# Reading an antibody interface on glycine cleavage protein H

An arginine stands on an exposed strand of our target, offering a binder both a charged tip and a long, partly greasy stem. Around it lie hydrophobic side chains, several lysines and a glutamate. The target is glycine cleavage system protein H from a Candidatus Bathyarchaeota archaeon.

Target sequence: MVKIDEYDFPDDLYYTSDHLWIRVEDDKFRVGLDDFGAKAAGKILIVRFKPANSKIEAKKPFGTVESAKWVSGLTLPFTCTIIEVNEALKKKPSLINEDPYNQGWMIVVKPEDINAALKTLYHGESLASWAREDIKKRLKK

Our binder is an antibody Fv with a heavy chain, HC, and a light chain, LC.

Starting design: VH: EVQLVESGGGLVQPGGSLRLSCAASGFTSEFAQDSWVRQAPGKGLEWVASILLVLEDPDYADSVKGRFTISADTSKNTAYLQMNSLRAEDTAVYYCARRLGLLSGFALWGQGTLVTVSS VL: DIQMTQSPSSLSASVGDRVTITCRASQDISIFLAWYQQKPGKAPKLLIYSMSNLESGVPSRFSGSGSGTDFTLTISSLQPEDFATYYCQQNRDLRNTFGQGTKVEIK

Nothing here is measured in a laboratory: every structure and every effect on binding is a computed prediction. Numbering runs sequentially along each chain, not by an antibody scheme. Binder residues carry HC or LC, and the others belong to the target.

Our arginine is Arg48. At the start, HC Leu52, HC Leu55 and LC Leu94 lean against it, and HC Asp57 pairs with its charge. HC Phe31 covers Thr64, Val71 and Ser72, while the third HC loop meets Leu45, Ile46 and Glu66. Each variant is built on, and compared with, the best design so far, which we call the incumbent.

## 1. HC positions 55 and 103

We change HC leucine 55 to histidine and HC leucine 103 to arginine, and the pair is predicted to diminish binding sharply. In the incumbent, HC Leu55 lies against Arg48, Lys50, Pro61, Gly63 and Thr64, and HC Leu103 against Leu45, Ile46 and Glu66. The variant cannot be placed reliably on the target, so we have no new contacts to read. Polar groups probably suit one or both spots poorly. We keep the starting design.

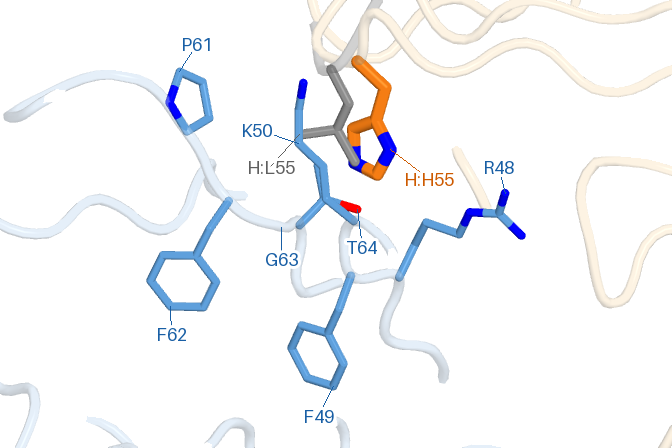
HC leucine 55 to histidine, laid onto the earlier design's pose near Arg48, Lys50 and Pro61, with the old side chain gray, the new one orange and target residues blue. Dashes in these pictures mark polar contacts in a single prediction; the description keeps to bonds found in a majority of the models.

## 2. HC positions 59 and 101

Next come HC aspartate 59 to serine and HC glycine 101 to aspartate, which leave predicted binding about level. The old residues only graze Arg48 and Glu66, respectively, and neither replacement holds a lasting contact. Elsewhere, HC Asp57 loses its salt bridge and HC Leu102 lets go of Ile46 and Glu66, while HC Leu103 finds Lys69 and Trp70. Gains and losses may simply cancel. The incumbent stays.

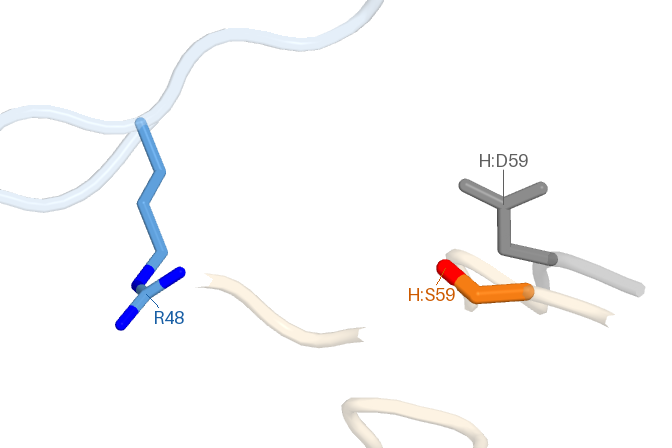
HC aspartate 59 to serine, shown with Arg48.

## 3. HC positions 31 and 55

With HC phenylalanine 31 to isoleucine and HC leucine 55 to isoleucine, the variant comes out far behind in the prediction. HC Ile31 keeps Val71 but gives up Thr64 and Ser72. HC Ile55 retains its backbone hydrogen bond to Lys50 but loses Arg48 and Thr64. Both replacements are hydrophobic, so shape is the likely issue: isoleucine branches close to the backbone and covers a different space. We cannot divide the blame, and neither change is kept.

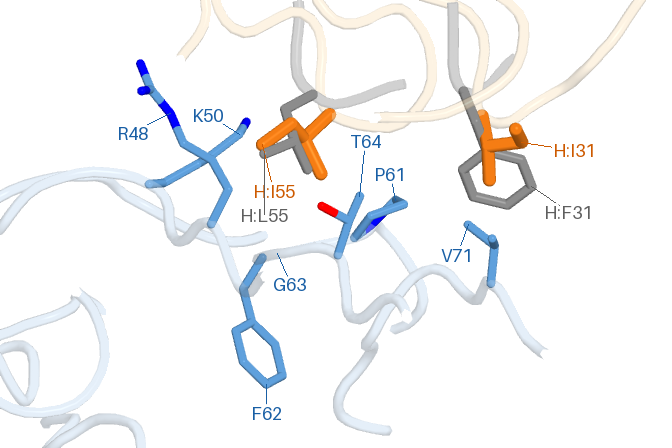
HC leucine 55 to isoleucine and HC phenylalanine 31 to isoleucine, with Arg48, Lys50, Pro61, Thr64 and Val71.

## 4. HC position 57 and LC position 30

Changing HC aspartate 57 to valine and LC serine 30 to aspartate is predicted to improve binding. Notice that we give up a salt bridge to Arg48, and HC Val57 rests against Lys50 instead. LC Leu94 also slips off Arg48, and LC position 30 has no settled contact before or after. An exposed ion pair competes with water, so covering a lysine's hydrocarbon stem may be worth more, though the pairing prevents us from crediting valine alone. Both changes enter the new incumbent.

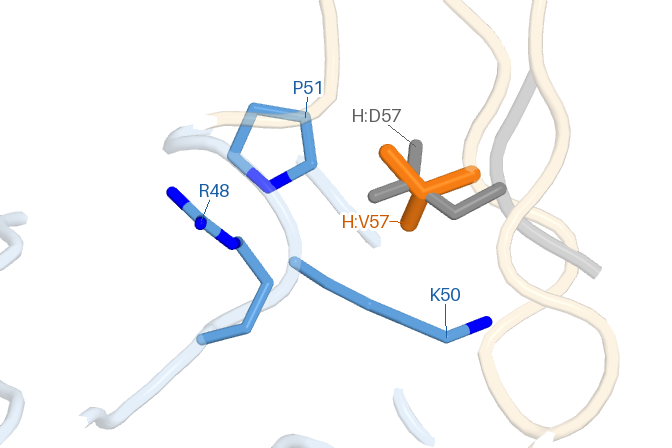
HC aspartate 57 to valine, beside Arg48, Lys50 and Pro51.

## 5. LC position 92

LC arginine 92 to lysine makes no real difference to predicted binding. In the incumbent, this arginine has a backbone hydrogen bond to Arg48 and also bonds to the backbone of Lys90. Lysine preserves the former and loses the latter, while HC Leu102 picks up Arg48. The Lys90 bond seems dispensable, or else is compensated. We stay with arginine.

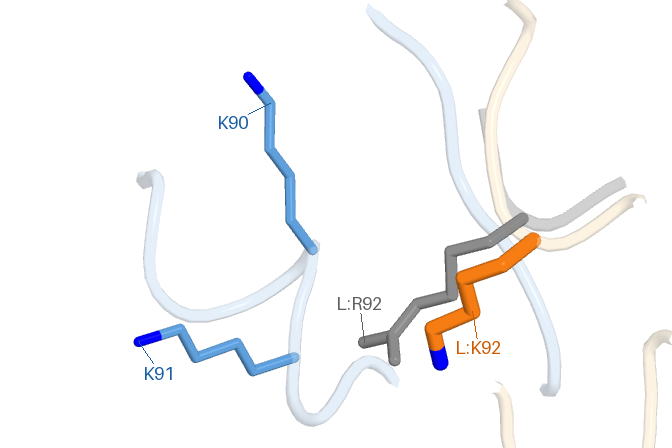
LC arginine 92 to lysine, near Lys90 and Lys91.

## 6. HC position 54

Now we change HC valine 54 to isoleucine, and the variant comes out ahead in the prediction. Valine touches Pro61, and isoleucine holds that contact while extending to Thr64. The extra carbon plausibly fills a small gap without altering the branching near the backbone. This change stands alone, so it earns the credit and joins the incumbent.

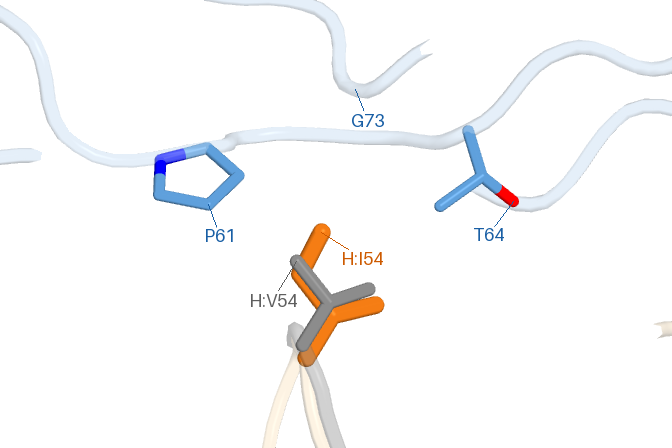
HC valine 54 to isoleucine, with Pro61, Thr64 and Gly73.

## 7. HC position 31 and LC position 94

HC phenylalanine 31 to methionine, together with LC leucine 94 to isoleucine, is predicted to impair binding severely. HC Met31 still meets Thr64 and Val71 but misses Ser72, and HC Val57 loses Lys50. LC position 94 merely brushes Arg48 in either form. As with isoleucine earlier, a broad ring may cover this surface better than an aliphatic chain, but again a second change clouds the inference. We discard the pair.

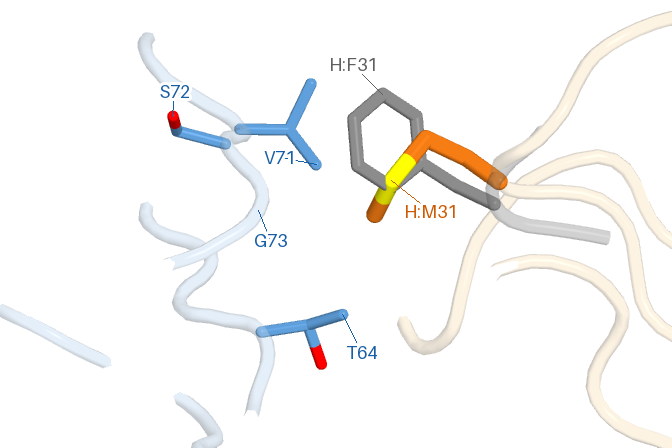
HC phenylalanine 31 to methionine, against Thr64, Val71, Ser72 and Gly73.

## 8. HC position 101

Changing HC glycine 101 to arginine is predicted to boost binding. Glycine hardly reaches Glu66. Arginine forms a salt bridge with it, hydrogen bonds to the backbone of Ser67 and lies along Val71, while HC Leu103 gains Ser67. Both the tip and the stem find partners, which probably explains the gain; aspartate, tried here earlier, found none that lasted. We carry HC Arg101 forward.

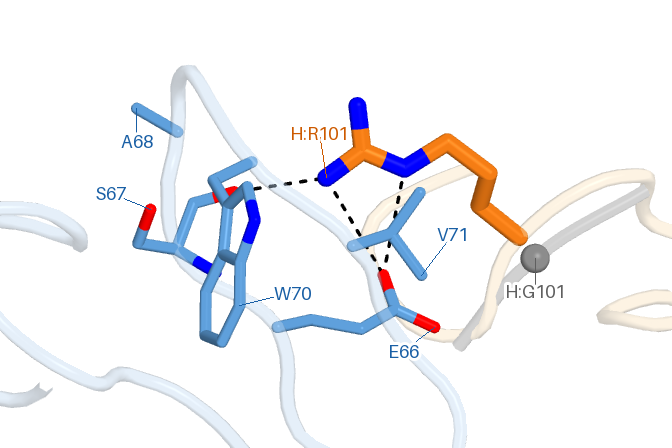
HC glycine 101 to arginine, with Glu66, Ser67 and Val71.

## 9. HC position 52

HC leucine 52 to histidine puts the variant well behind in the prediction, by a large margin. In the incumbent, the leucine only skims Arg48 and Thr64, whereas histidine presses against Thr64 and hydrogen bonds to it. But look at the rest of the interface: HC Phe31 loses Val71 and Ser72, and LC Arg92 loses its bond to Lys90. The new ring seems to win a local contact by disturbing the wider fit. Leucine remains.

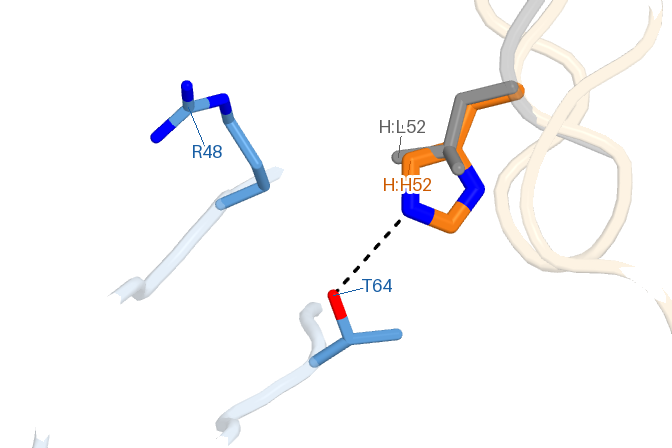
HC leucine 52 to histidine, near Arg48 and Thr64.

## 10. HC positions 102 and 103

Here we make HC leucine 102 to tyrosine and HC leucine 103 to asparagine, which are predicted to diminish binding greatly. HC Tyr102 keeps Ile46 and Glu66 but loses Arg48. HC Asn103 abandons Leu45, Ile46, Ser67 and the backbone bond to Glu66, retaining only a faint touch on that glutamate. LC Phe32 comes off Ile46 too. A short polar amide is probably a poor cover for this hydrophobic patch, though the tyrosine may share the blame. Both leucines stay.

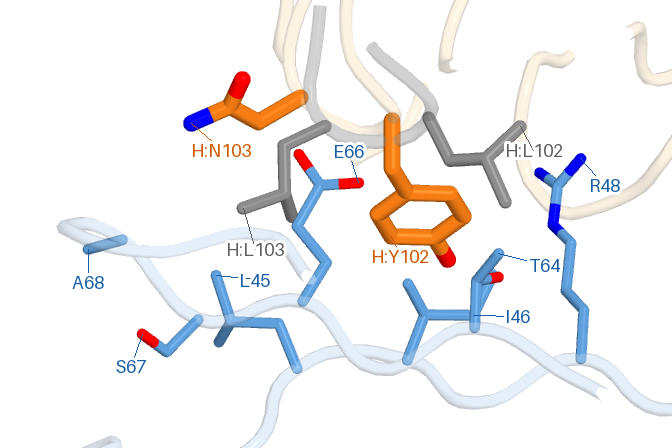
HC leucine 102 to tyrosine and HC leucine 103 to asparagine, with Leu45, Ile46, Arg48, Glu66 and Ser67.

## 11. HC position 55

On its own, HC leucine 55 to glutamate is predicted to impair binding heavily. The incumbent's leucine nestles among Arg48, Phe49, Lys50, Pro61, Phe62 and Gly63. Glutamate makes a salt bridge to Arg48 and surrenders the rest. An ion pair apparently cannot repay the loss of that snug fit. Taken with the histidine and isoleucine variants, this suggests that both leucine's greasiness and its shape matter. The incumbent holds.

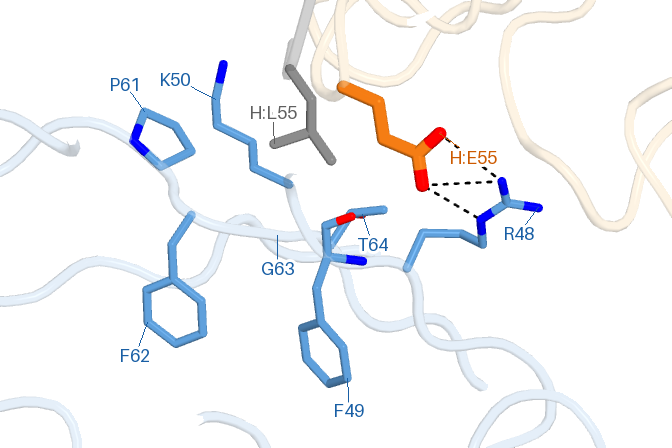
HC leucine 55 to glutamate, among Arg48, Phe49, Lys50, Pro61, Phe62 and Gly63.

## 12. LC positions 32 and 94

We change LC phenylalanine 32 to leucine and LC leucine 94 to tyrosine, and together they are predicted to improve binding. LC position 32 loosens its hold on Ile46. LC position 94, by now without a stable partner, reaches Ile46, Arg48 and Lys90 and hydrogen bonds to the backbone of Val47. Salt bridges also appear from HC Asp59 to Arg48 and from LC Asp30 to Lys43, while LC Arg92 loses its Arg48 bond. Tyrosine looks like the main contributor, but the smaller leucine may help make room. We adopt both.

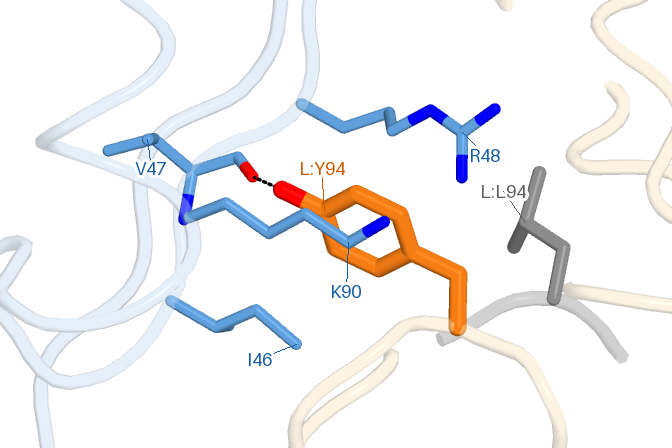
LC leucine 94 to tyrosine, with Ile46, Val47, Arg48 and Lys90.

## 13. HC position 103

With HC leucine 103 to isoleucine, predicted binding is essentially unchanged. Isoleucine keeps Leu45 and Glu66, including the backbone bond, and trades Ile46 and Ser67 for Ala68. Given the arginine and asparagine variants, this position seems to want a hydrophobic side chain while allowing some freedom of shape. The incumbent keeps its leucine.

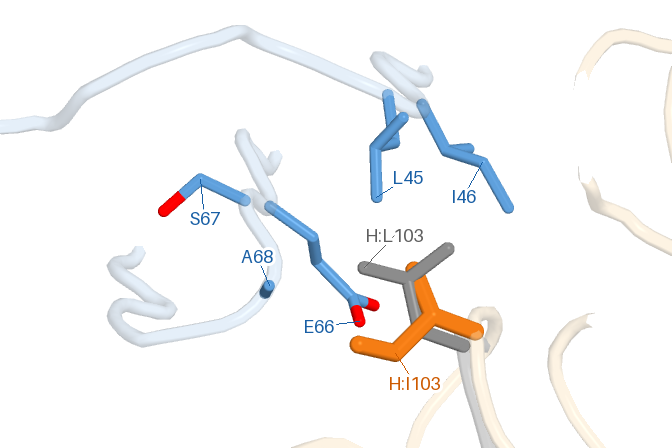
HC leucine 103 to isoleucine, beside Leu45, Ile46, Glu66, Ser67 and Ala68.

## 14. HC position 102 and LC position 27

The variant with HC leucine 102 to arginine and LC glutamine 27 to lysine comes out behind in the prediction. HC Arg102 loses the leucine's contact with Ile46 and its backbone bond to Glu66, forming no salt bridge in return. LC position 27 loses a marginal touch on Lys91, and LC Tyr94 loses its bond to Val47. Added positive charge may be unwelcome near the target's own basic residues, although we cannot separate the changes. Neither is kept.

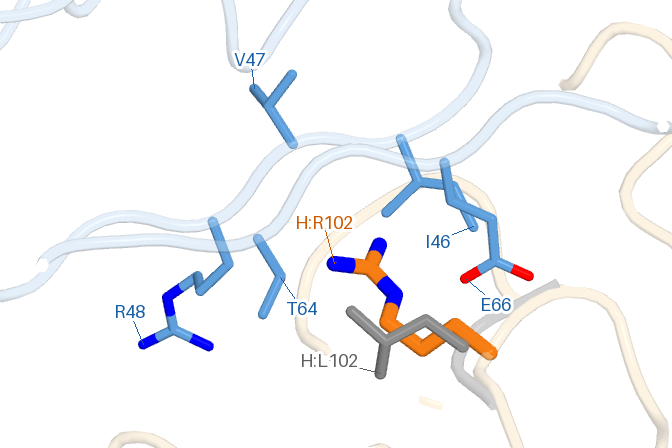
HC leucine 102 to arginine, with Ile46, Arg48 and Glu66.

## What the predictions favor

The best design overall is variant 12, which comes out far ahead of the start in the prediction and has a confidently modelled interface. It carries HC Ile54, HC Val57, HC Arg101, LC Asp30, LC Leu32 and LC Tyr94.

Final design: VH: EVQLVESGGGLVQPGGSLRLSCAASGFTSEFAQDSWVRQAPGKGLEWVASILLILEVPDYADSVKGRFTISADTSKNTAYLQMNSLRAEDTAVYYCARRLRLLSGFALWGQGTLVTVSS VL: DIQMTQSPSSLSASVGDRVTITCRASQDIDILLAWYQQKPGKAPKLLIYSMSNLESGVPSRFSGSGSGTDFTLTISSLQPEDFATYYCQQNRDYRNTFGQGTKVEIK

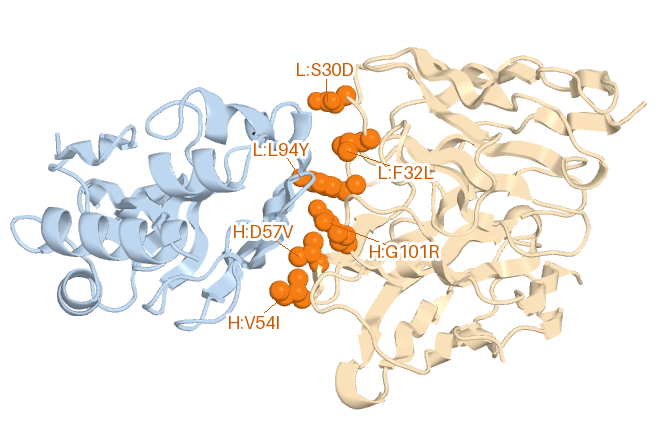
The whole final complex, with the target pale blue, the binder pale orange and side chains that differ from the start as orange spheres.

The predictions favor close hydrophobic coverage around Arg48. That means leucine at HC 55, supported by leucine at HC 52, isoleucine at HC 54 and probably valine at HC 57. They favor arginine at HC 101 for Glu66, Ser67 and Val71, and leucine or isoleucine at HC 103 by Leu45. Paired changes also point to phenylalanine at HC 31, leucine at HC 102 over Ile46, and tyrosine at LC 94 for Ile46, Arg48 and the Val47 backbone.

What they discourage is putting polar or charged side chains into those leucine positions, or assuming that any hydrophobic shape will do at HC 31 and HC 55. On this target, a new salt bridge or hydrogen bond is expected to help when it adds to the surrounding fit, and to disappoint when it costs that fit.